# Designing a minibinder against a NIPSNAP family protein

The target was a NIPSNAP family protein from Alphaproteobacteria, possibly a single domain of a longer chain. Its binding site combined a helical stretch, rich in both charged and hydrophobic side chains, with neighbouring strands. All structures and binding effects described here were computed, not measured.

Target sequence: MTGVIEIRSYELKANAQAAFEALFLEEVTPLLAAWGHQIVFAGRSLHGDDSFVLIRAYDSEDHRRTSQDSFYASDDWRSGPPEALLSMIDRFTSGVLPITDGTLALWQGELSEASSSQTIARE

Starting design, a 73-residue minibinder: MDRLLEEKKRKFLSIARRILRDDPDEADDIEDAVGGIDDPRPFYRYAIRELRDLEEEYPDDPDLLELRRLFQF

The two are predicted to dock like this:
């Protein structure tokens, strides 16, 4: 097992999606990146209007735990948008899955190029 | 009724009382302050400020880690 991915699914308060997404992408994403978190996906779920999904990748479960604990303890996070962001969340759930580098690369959008090549090869 | 807010308030107070086991009057003051807050944004503002105070007073308390995790997303 070479790494882990965390999929966190948010249910947001009514009518909060646009404000949450804007705050997240504008202010939270740069903070996470500055703290070394690899963001695989951040955006609305296609299933619902009051939703958001955050997918992060880490080298191990220990790396995930310590990286998140360090970030949430930081003055960068506490001086940023914690009150506004947290107040828009109704609830969230998380799943943590093992992932290989090859699977992660496929998630990050290489499937459409591989599908085109694969279709040609089949013919 | 904001279910997440009430859960967060309950957990915050529970952890704070464990940290403040030798100063129950301060824990009572925190409970009174939190009880007067009905909206998430002022709650998180108060609770983060209080977390910083607890970190200064009890820097080695292992329950601080659980308290910090309360403010994750």
């Amino acid at each position: 097992m070479t790494g882990v991915i965390e999929i966190r699914s948010y249910e947001l308060k009514a009518n909060a999606q646009a404000a949450f997404e804007a705050l997240f992408l504008e202010e939270v994403t740069p903070l996470l990146a500055a703290w070394g978190h690899q963001i695989v996906f951040a955006g609305r779920s296609l299933h619902g209007d009051d939703s958001f999904v955050l997918i992060r990748a880490y080298d191990s479960e220990d790396h995930r735990r310590t990286s998140q604990d360090s970030f949430y303890a930081s003055d960068d996070w506490r001086s940023g948008p914690p009150e506004a962001l947290l107040s828009m969340i109704d609830r969230f759930t998380s799943g943590v899955l093992p992932i290989t580098d090859g699977t992660l690369a496929l998630w990050q959008g290489e499937l459409s190029e591989a599908s085109s090549s694969q279709t040609i090869a089949r013919e | 009724m904001d279910r997440l807010l009430e859960e967060k308030k309950r957990k915050f107070l529970s952890i704070a009382r464990r940290i403040l086991r030798d100063d129950p009057d301060e824990a009572d003051d925190i409970e009174d302050a939190v009880g007067g807050i009905d909206d998430p944004r002022p709650f998180y503002r108060y609770a983060i400020r209080e977390l910083r105070d607890l970190e200064e007073e009890y820097p080695d308390d292992p329950d601080l880690l659980e308290l910090r995790r309360l403010f994750q997303f």

In the starting model, binder helix 3 ran from target S87 and E83 to target R78 and D75. Helix 4 faced target D69, the terminal binder residue F73 sat among aromatic and aliphatic target side chains, and the binder's amino terminus lay near target K13 and D90. Each trial mutated the binder and was compared with the baseline, the best design up to that point.

## The binder helices around target R78

Trial 1 introduced L51->I, which was predicted to weaken binding. Binder L51, in helix 3, had packed against target R78, and the variant could not be placed on the target with confidence. Isoleucine branches closer to the backbone than leucine, so it may have suited the helix or the arginine's surface less well. The starting design remained the baseline.

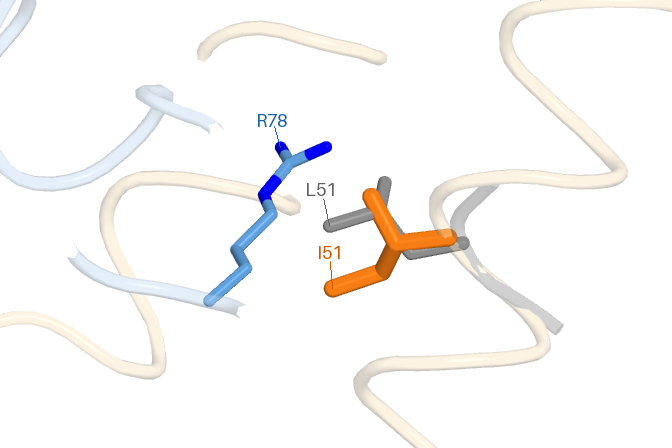
L51->I beside target R78, with the old side chain in gray, the new one in orange and target residues in blue. These views use one predicted model apiece and draw its polar contacts as dashes; only those that persist from model to model count as bonds in the text.

In trial 2, R45->H, L51->K and R68->V together lowered predicted affinity and were discarded. Binder R45 had only grazed target E83, while binder R68, in helix 4, had rested on target A73 near R78. No reliable arrangement emerged. Lysine at position 51 could have repelled target R78, but the three effects could not be separated.

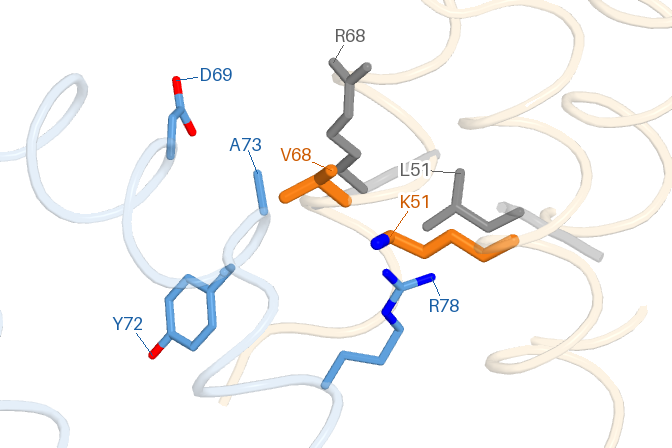
R68->V and L51->K with target D69, Y72, A73 and R78.

Trial 3 paired D2->G with R68->Q and left predicted binding about the same. Glycine gave up the salt bridge from binder D2 to target K13. The glutamine replaced a like-charge encounter with a hydrogen bond to target R78, bonded to the backbone of target D69 and packed on target Y72 and A73. Elsewhere, binder F71 left target L86 and binder Q72 lost its hydrogen bond to target R8. Gains and losses may have cancelled, and the baseline stood.

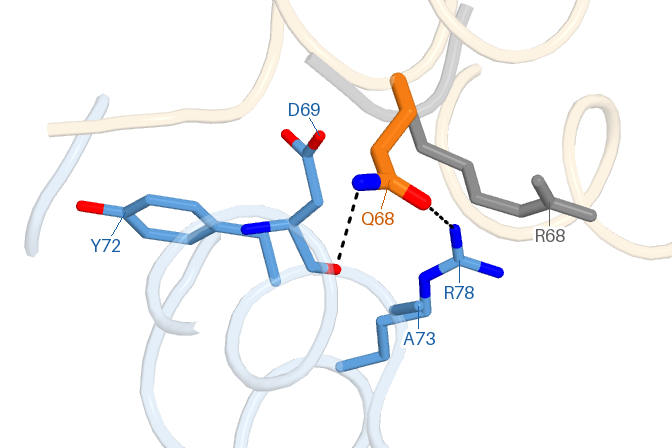
R68->Q with target D69, Y72, A73 and R78.

F71->Y, in trial 4, was predicted to weaken binding and was not kept. Binder F71, in helix 4, had packed on target L86 and made a backbone hydrogen bond to target W77. The variant's position was uncertain, but an added hydroxyl would plausibly be costly in hydrophobic surroundings.

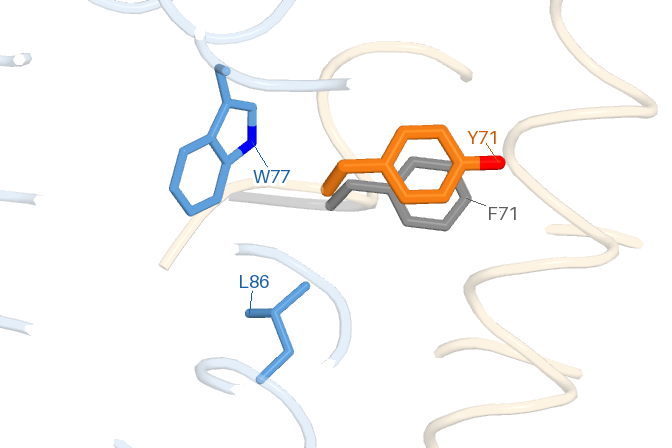
F71->Y with target W77 and L86.

Trial 5 tested E55->I, and predicted binding weakened greatly. Binder E55, in helix 3, had formed a salt bridge with target R78, which a hydrocarbon side chain cannot make. No dependable complex was obtained, suggesting that this charge pair helped position the helix. Glutamate was retained.

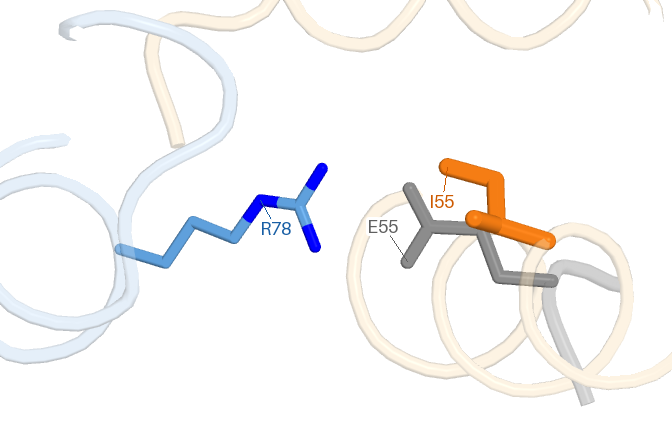
E55->I beside target R78, with the variant laid onto the earlier design's pose.

## Helix 3 and the amino terminus

Trial 6 combined P40->R, R41->M and I48->V, which were predicted to weaken binding severely. Along helix 3, binder P40 had packed on target S87, binder R41 on target E83 and A84, and binder I48 on target R78 and P82. The mutations added bulk, removed a charge beside E83 and shortened a packing side chain, respectively. Any could have contributed, and the variant, lacking a credible placement, was dropped.

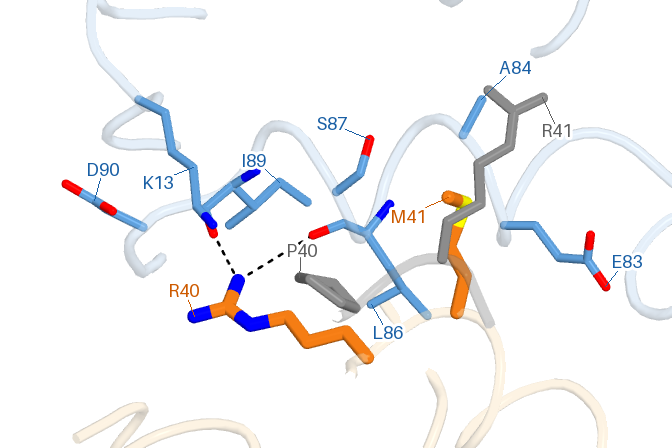
P40->R and R41->M with target K13, E83, A84, L86, S87, I89 and D90.

With R3->L in trial 7, predicted affinity fell. Neither side chain at this helix 1 position touched the target consistently. Distant contacts disappeared, namely binder R68 with target A73, binder Q72 with target R8 and binder F73 with target L32, but the local contacts did not explain why. Arginine stayed.

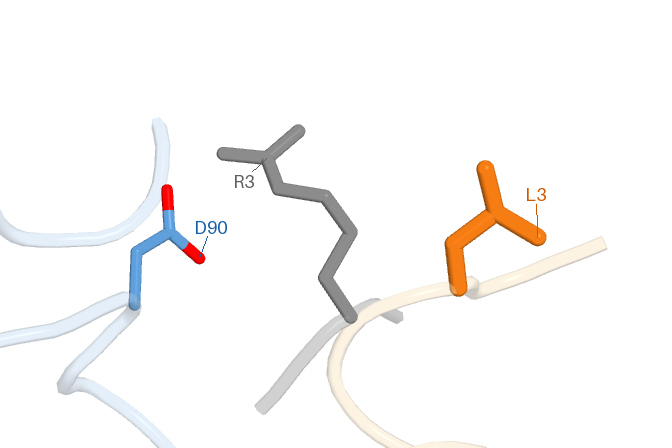
R3->L near target D90.

Trial 8 made E55->K, for a large predicted weakening of binding. The salt bridge partner of target R78 became a like charge, and the complex could not be modelled confidently. Both isoleucine and lysine had now fared badly here, which pointed to the missing carboxylate as the shared cause. The baseline was unchanged.

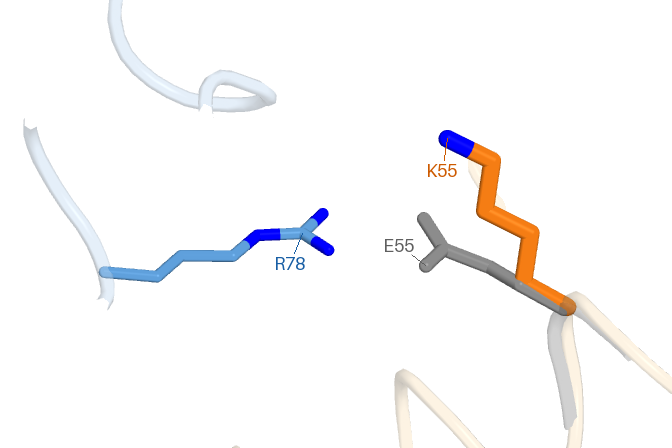
E55->K beside target R78, with the variant laid onto the earlier design's pose.

D2->N and Y44->N, in trial 9, were also predicted to weaken binding greatly and were set aside. The first removed the charge that paired with target K13. The second replaced a helix 3 ring, packed on target E83 and L86, with a small polar group. No trustworthy placement remained. Because position 2 had lost its charge in trial 3 without a net cost, the tyrosine was the likelier cause, though it was not tested alone.

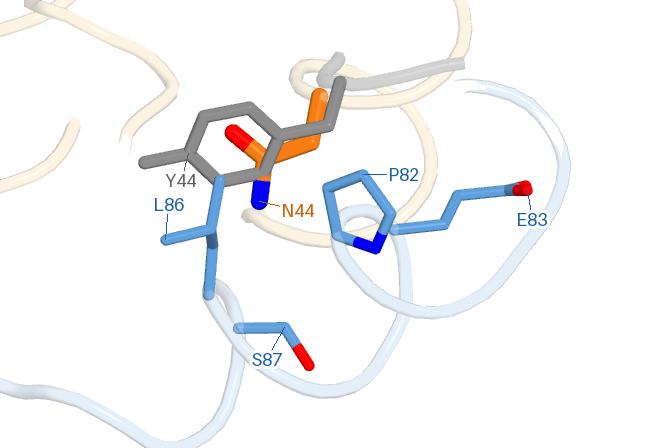
Y44->N with target P82, E83, L86 and S87.

Trial 10, D53->A, made no appreciable difference to predicted binding. This helix 3 position had no lasting target contact before or after. Neighbouring binder R52 gained packing on target R78 without evident benefit, and the mutation was not adopted.

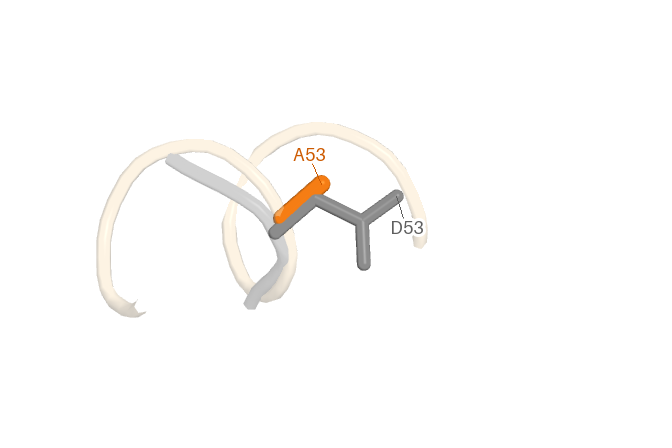
D53->A, with no target residue close enough to be drawn.

In trial 11, R41->K with L51->Y sharply reduced predicted affinity. Lysine kept the positive charge facing target E83 and A84, while tyrosine put a larger ring where leucine had met target R78. With no well-defined complex, neither mutation could be singled out, and both were discarded.

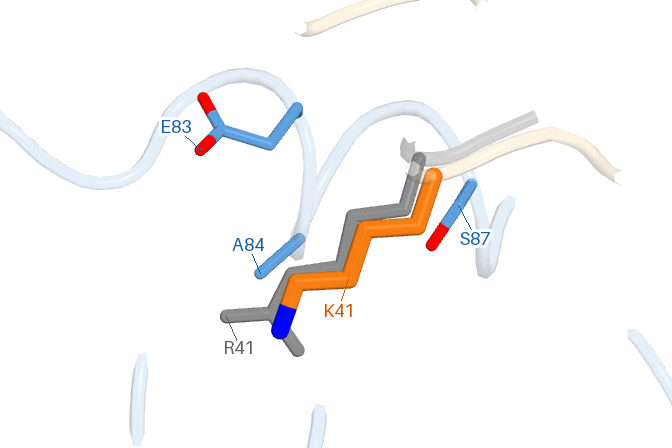
R41->K with target E83, A84 and S87.

Trial 12 introduced D2->S, which was predicted to strengthen binding and became the baseline. The aspartate in this terminal loop had bridged to target K13 but also lay close to the negative target D90. Serine made no persistent contact, while binder R52 gained packing on target R78. Relief of repulsion may have outweighed the lost salt bridge. Glycine and asparagine had removed the same charge without a gain, but their companion mutations could have masked one.

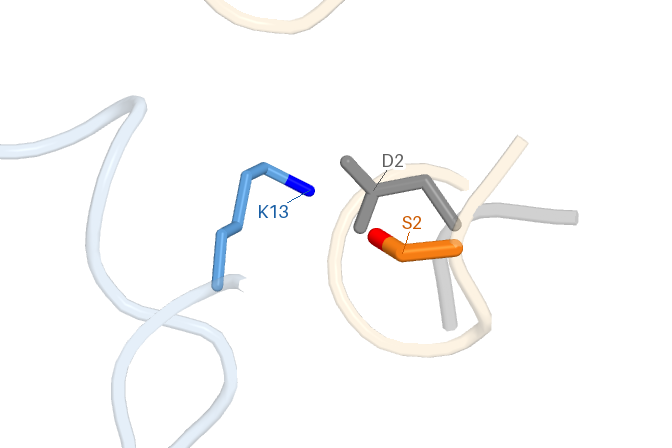
D2->S near target K13.

R41->K alone, in trial 13, was predicted to weaken binding greatly. Lysine still packed on target E83 and A84, and the loss of binder R52's packing on target R78 hardly explained so large an effect. Arginine's broad guanidinium group may have engaged E83 better than an amine could. Arginine was kept, and the result suggested that position 41 had contributed to the outcomes of trials 6 and 11.

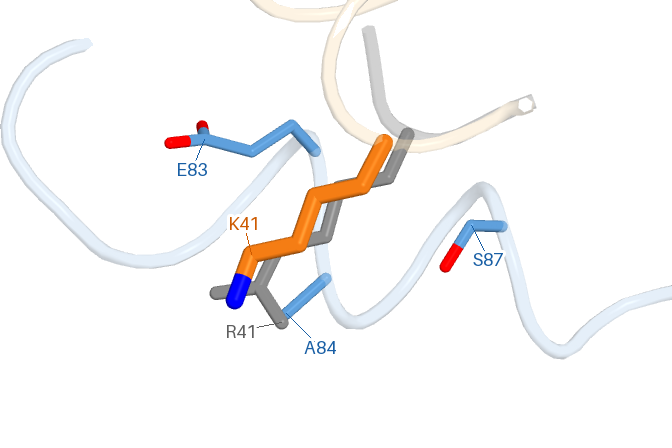
R41->K with target E83, A84 and S87.

## Target L86, target R78 and the binder's periphery

Trial 14 combined P40->A with F43->W, and predicted binding strengthened greatly. In helix 3, alanine packed on target L86 as well as S87, and tryptophan reached L86 where phenylalanine had made no regular contact. Binder S2 now packed on target D90, and binder R3 made a backbone hydrogen bond to it, although R3 also approached the positive target R91. Binder L4 left D90, and binder Y44 left L86 and S87. Better burial of the hydrophobic L86 was a plausible explanation, with the credit undivided. Both mutations entered the baseline.

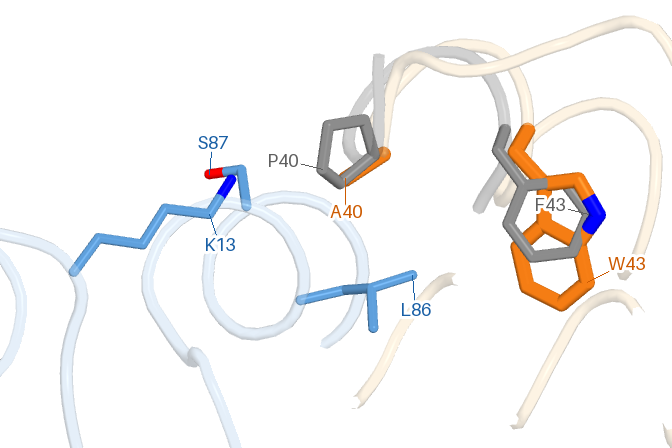
P40->A and F43->W with target K13, L86 and S87.

E55->R, R68->L and F71->L, in trial 15, were predicted to weaken binding drastically and were not carried forward. They reversed the charge paired with target R78, removed a like charge near it and shrank the residue whose backbone bonded to target W77. The complex was too uncertain to interpret, but the earlier results at position 55 suggested that losing the glutamate could have sufficed.

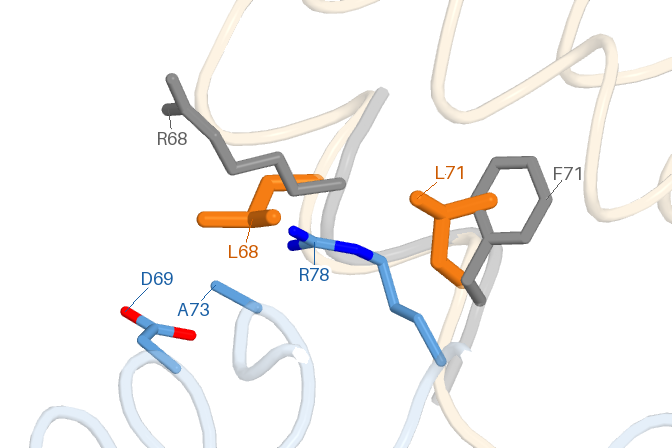
R68->L and F71->L with target D69, A73 and R78.

Trial 16 paired E56->K with R68->Q, giving a large drop in predicted affinity. Position 56, in helix 3, stayed clear of the target, and the glutamine repeated its contacts from trial 3. Binder S2 and R3 lost their contacts with target D90, binder L4 moved from target L86 to D90, and binder Y44 returned to target L86 and S87. The charge reversal may have shifted the binder indirectly, though it was not isolated. Neither mutation was kept.

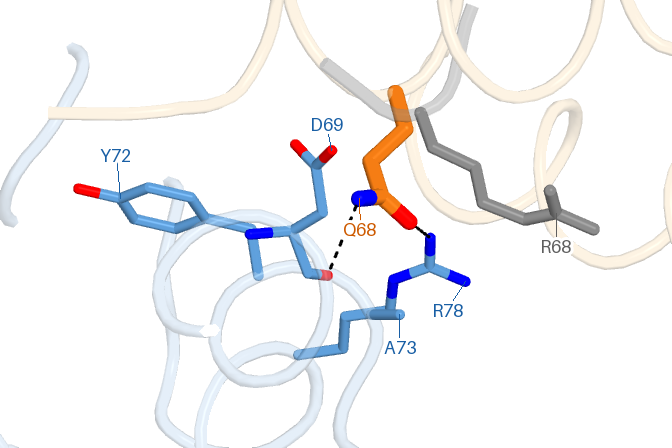
R68->Q with target D69, Y72, A73 and R78.

In trial 17, D32->V and A40->P were predicted to weaken binding greatly. Position 32, in helix 2, was outside the interface in both models. The restored proline touched target S87 but not L86, and binder S2 and R3 again lost their hold on target D90. This was consistent with a benefit from alanine, although valine could also have disturbed helix 2. The baseline stood.

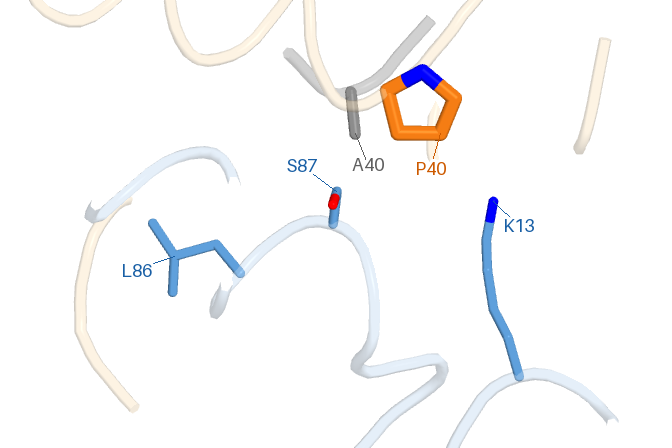
A40->P with target K13, L86 and S87.

Trial 18 tested E6->R, and predicted binding was essentially unchanged. Neither residue at this helix 1 position engaged the target steadily, which probably explained why reversing the charge was tolerated. The mutation was not adopted.

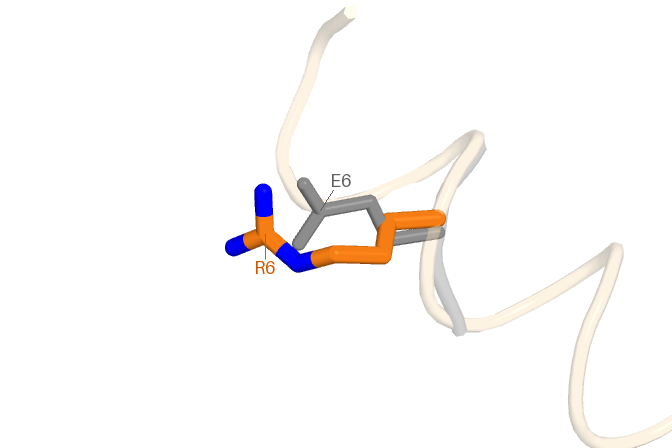
E6->R, with no target residue close enough to be drawn.

Trial 19 combined K8->L, I48->M and R68->Q, which were predicted to strengthen binding and were kept. In helix 1, leucine packed on target L86, which lysine had not contacted. Methionine preserved the packing on target R78, while glutamine removed the like charge and only brushed R78. Binder Y44 regained target L86, and binder L51 left R78. At the tail, binder Q72 gained a backbone hydrogen bond to target R8, while binder F73 lost those to target R8 and Y10 and packed on target F92. Further burial of L86 may have helped, but no mutation was isolated.

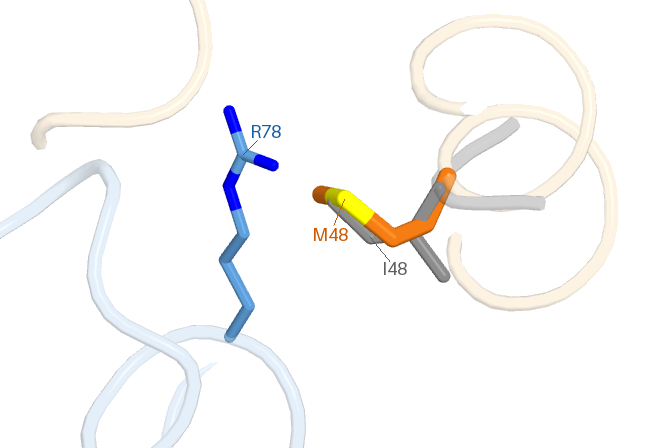
I48->M beside target R78.

## What the target wants from a binder

The best design came from trial 19 and carried D2->S, K8->L, P40->A, F43->W, I48->M and R68->Q. Its interface was modelled with confidence, and it was predicted to bind far more strongly than the starting design.

Final design: MSRLLEELKRKFLSIARRILRDDPDEADDIEDAVGGIDDARPWYRYAMRELRDLEEEYPDDPDLLELQRLFQF

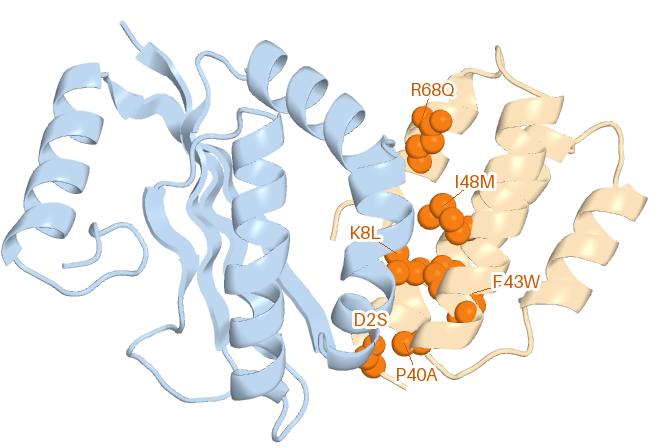
The final complex, with the target in pale blue, the binder in pale orange and side chains that differ from the start as orange spheres.

The predictions favored hydrophobic enclosure of target L86, supplied in the final model by binder L4, L8, A40, W43, Y44 and F73. A small side chain at position 40 with large aromatics at 43 and 44 suited this patch, although the evidence came from combined mutations.

Around the patch, they favored specific charge pairs. Target R78 called for glutamate at binder position 55, with nonpolar packing from position 48. Target E83 was best met by arginine at binder position 41, which formed a salt bridge in the final model, as did binder R45. Near target D90, the preference was for neutral serine at binder position 2 and arginine at position 3, which ultimately bridged to target E11 and D90. Glutamine at binder position 68 was compatible with the site but had no demonstrated benefit of its own.

The predictions argued against removing or reversing the charge of binder E55, and against seemingly conservative exchanges in the binder: lysine for R41, isoleucine for L51 and tyrosine for F71.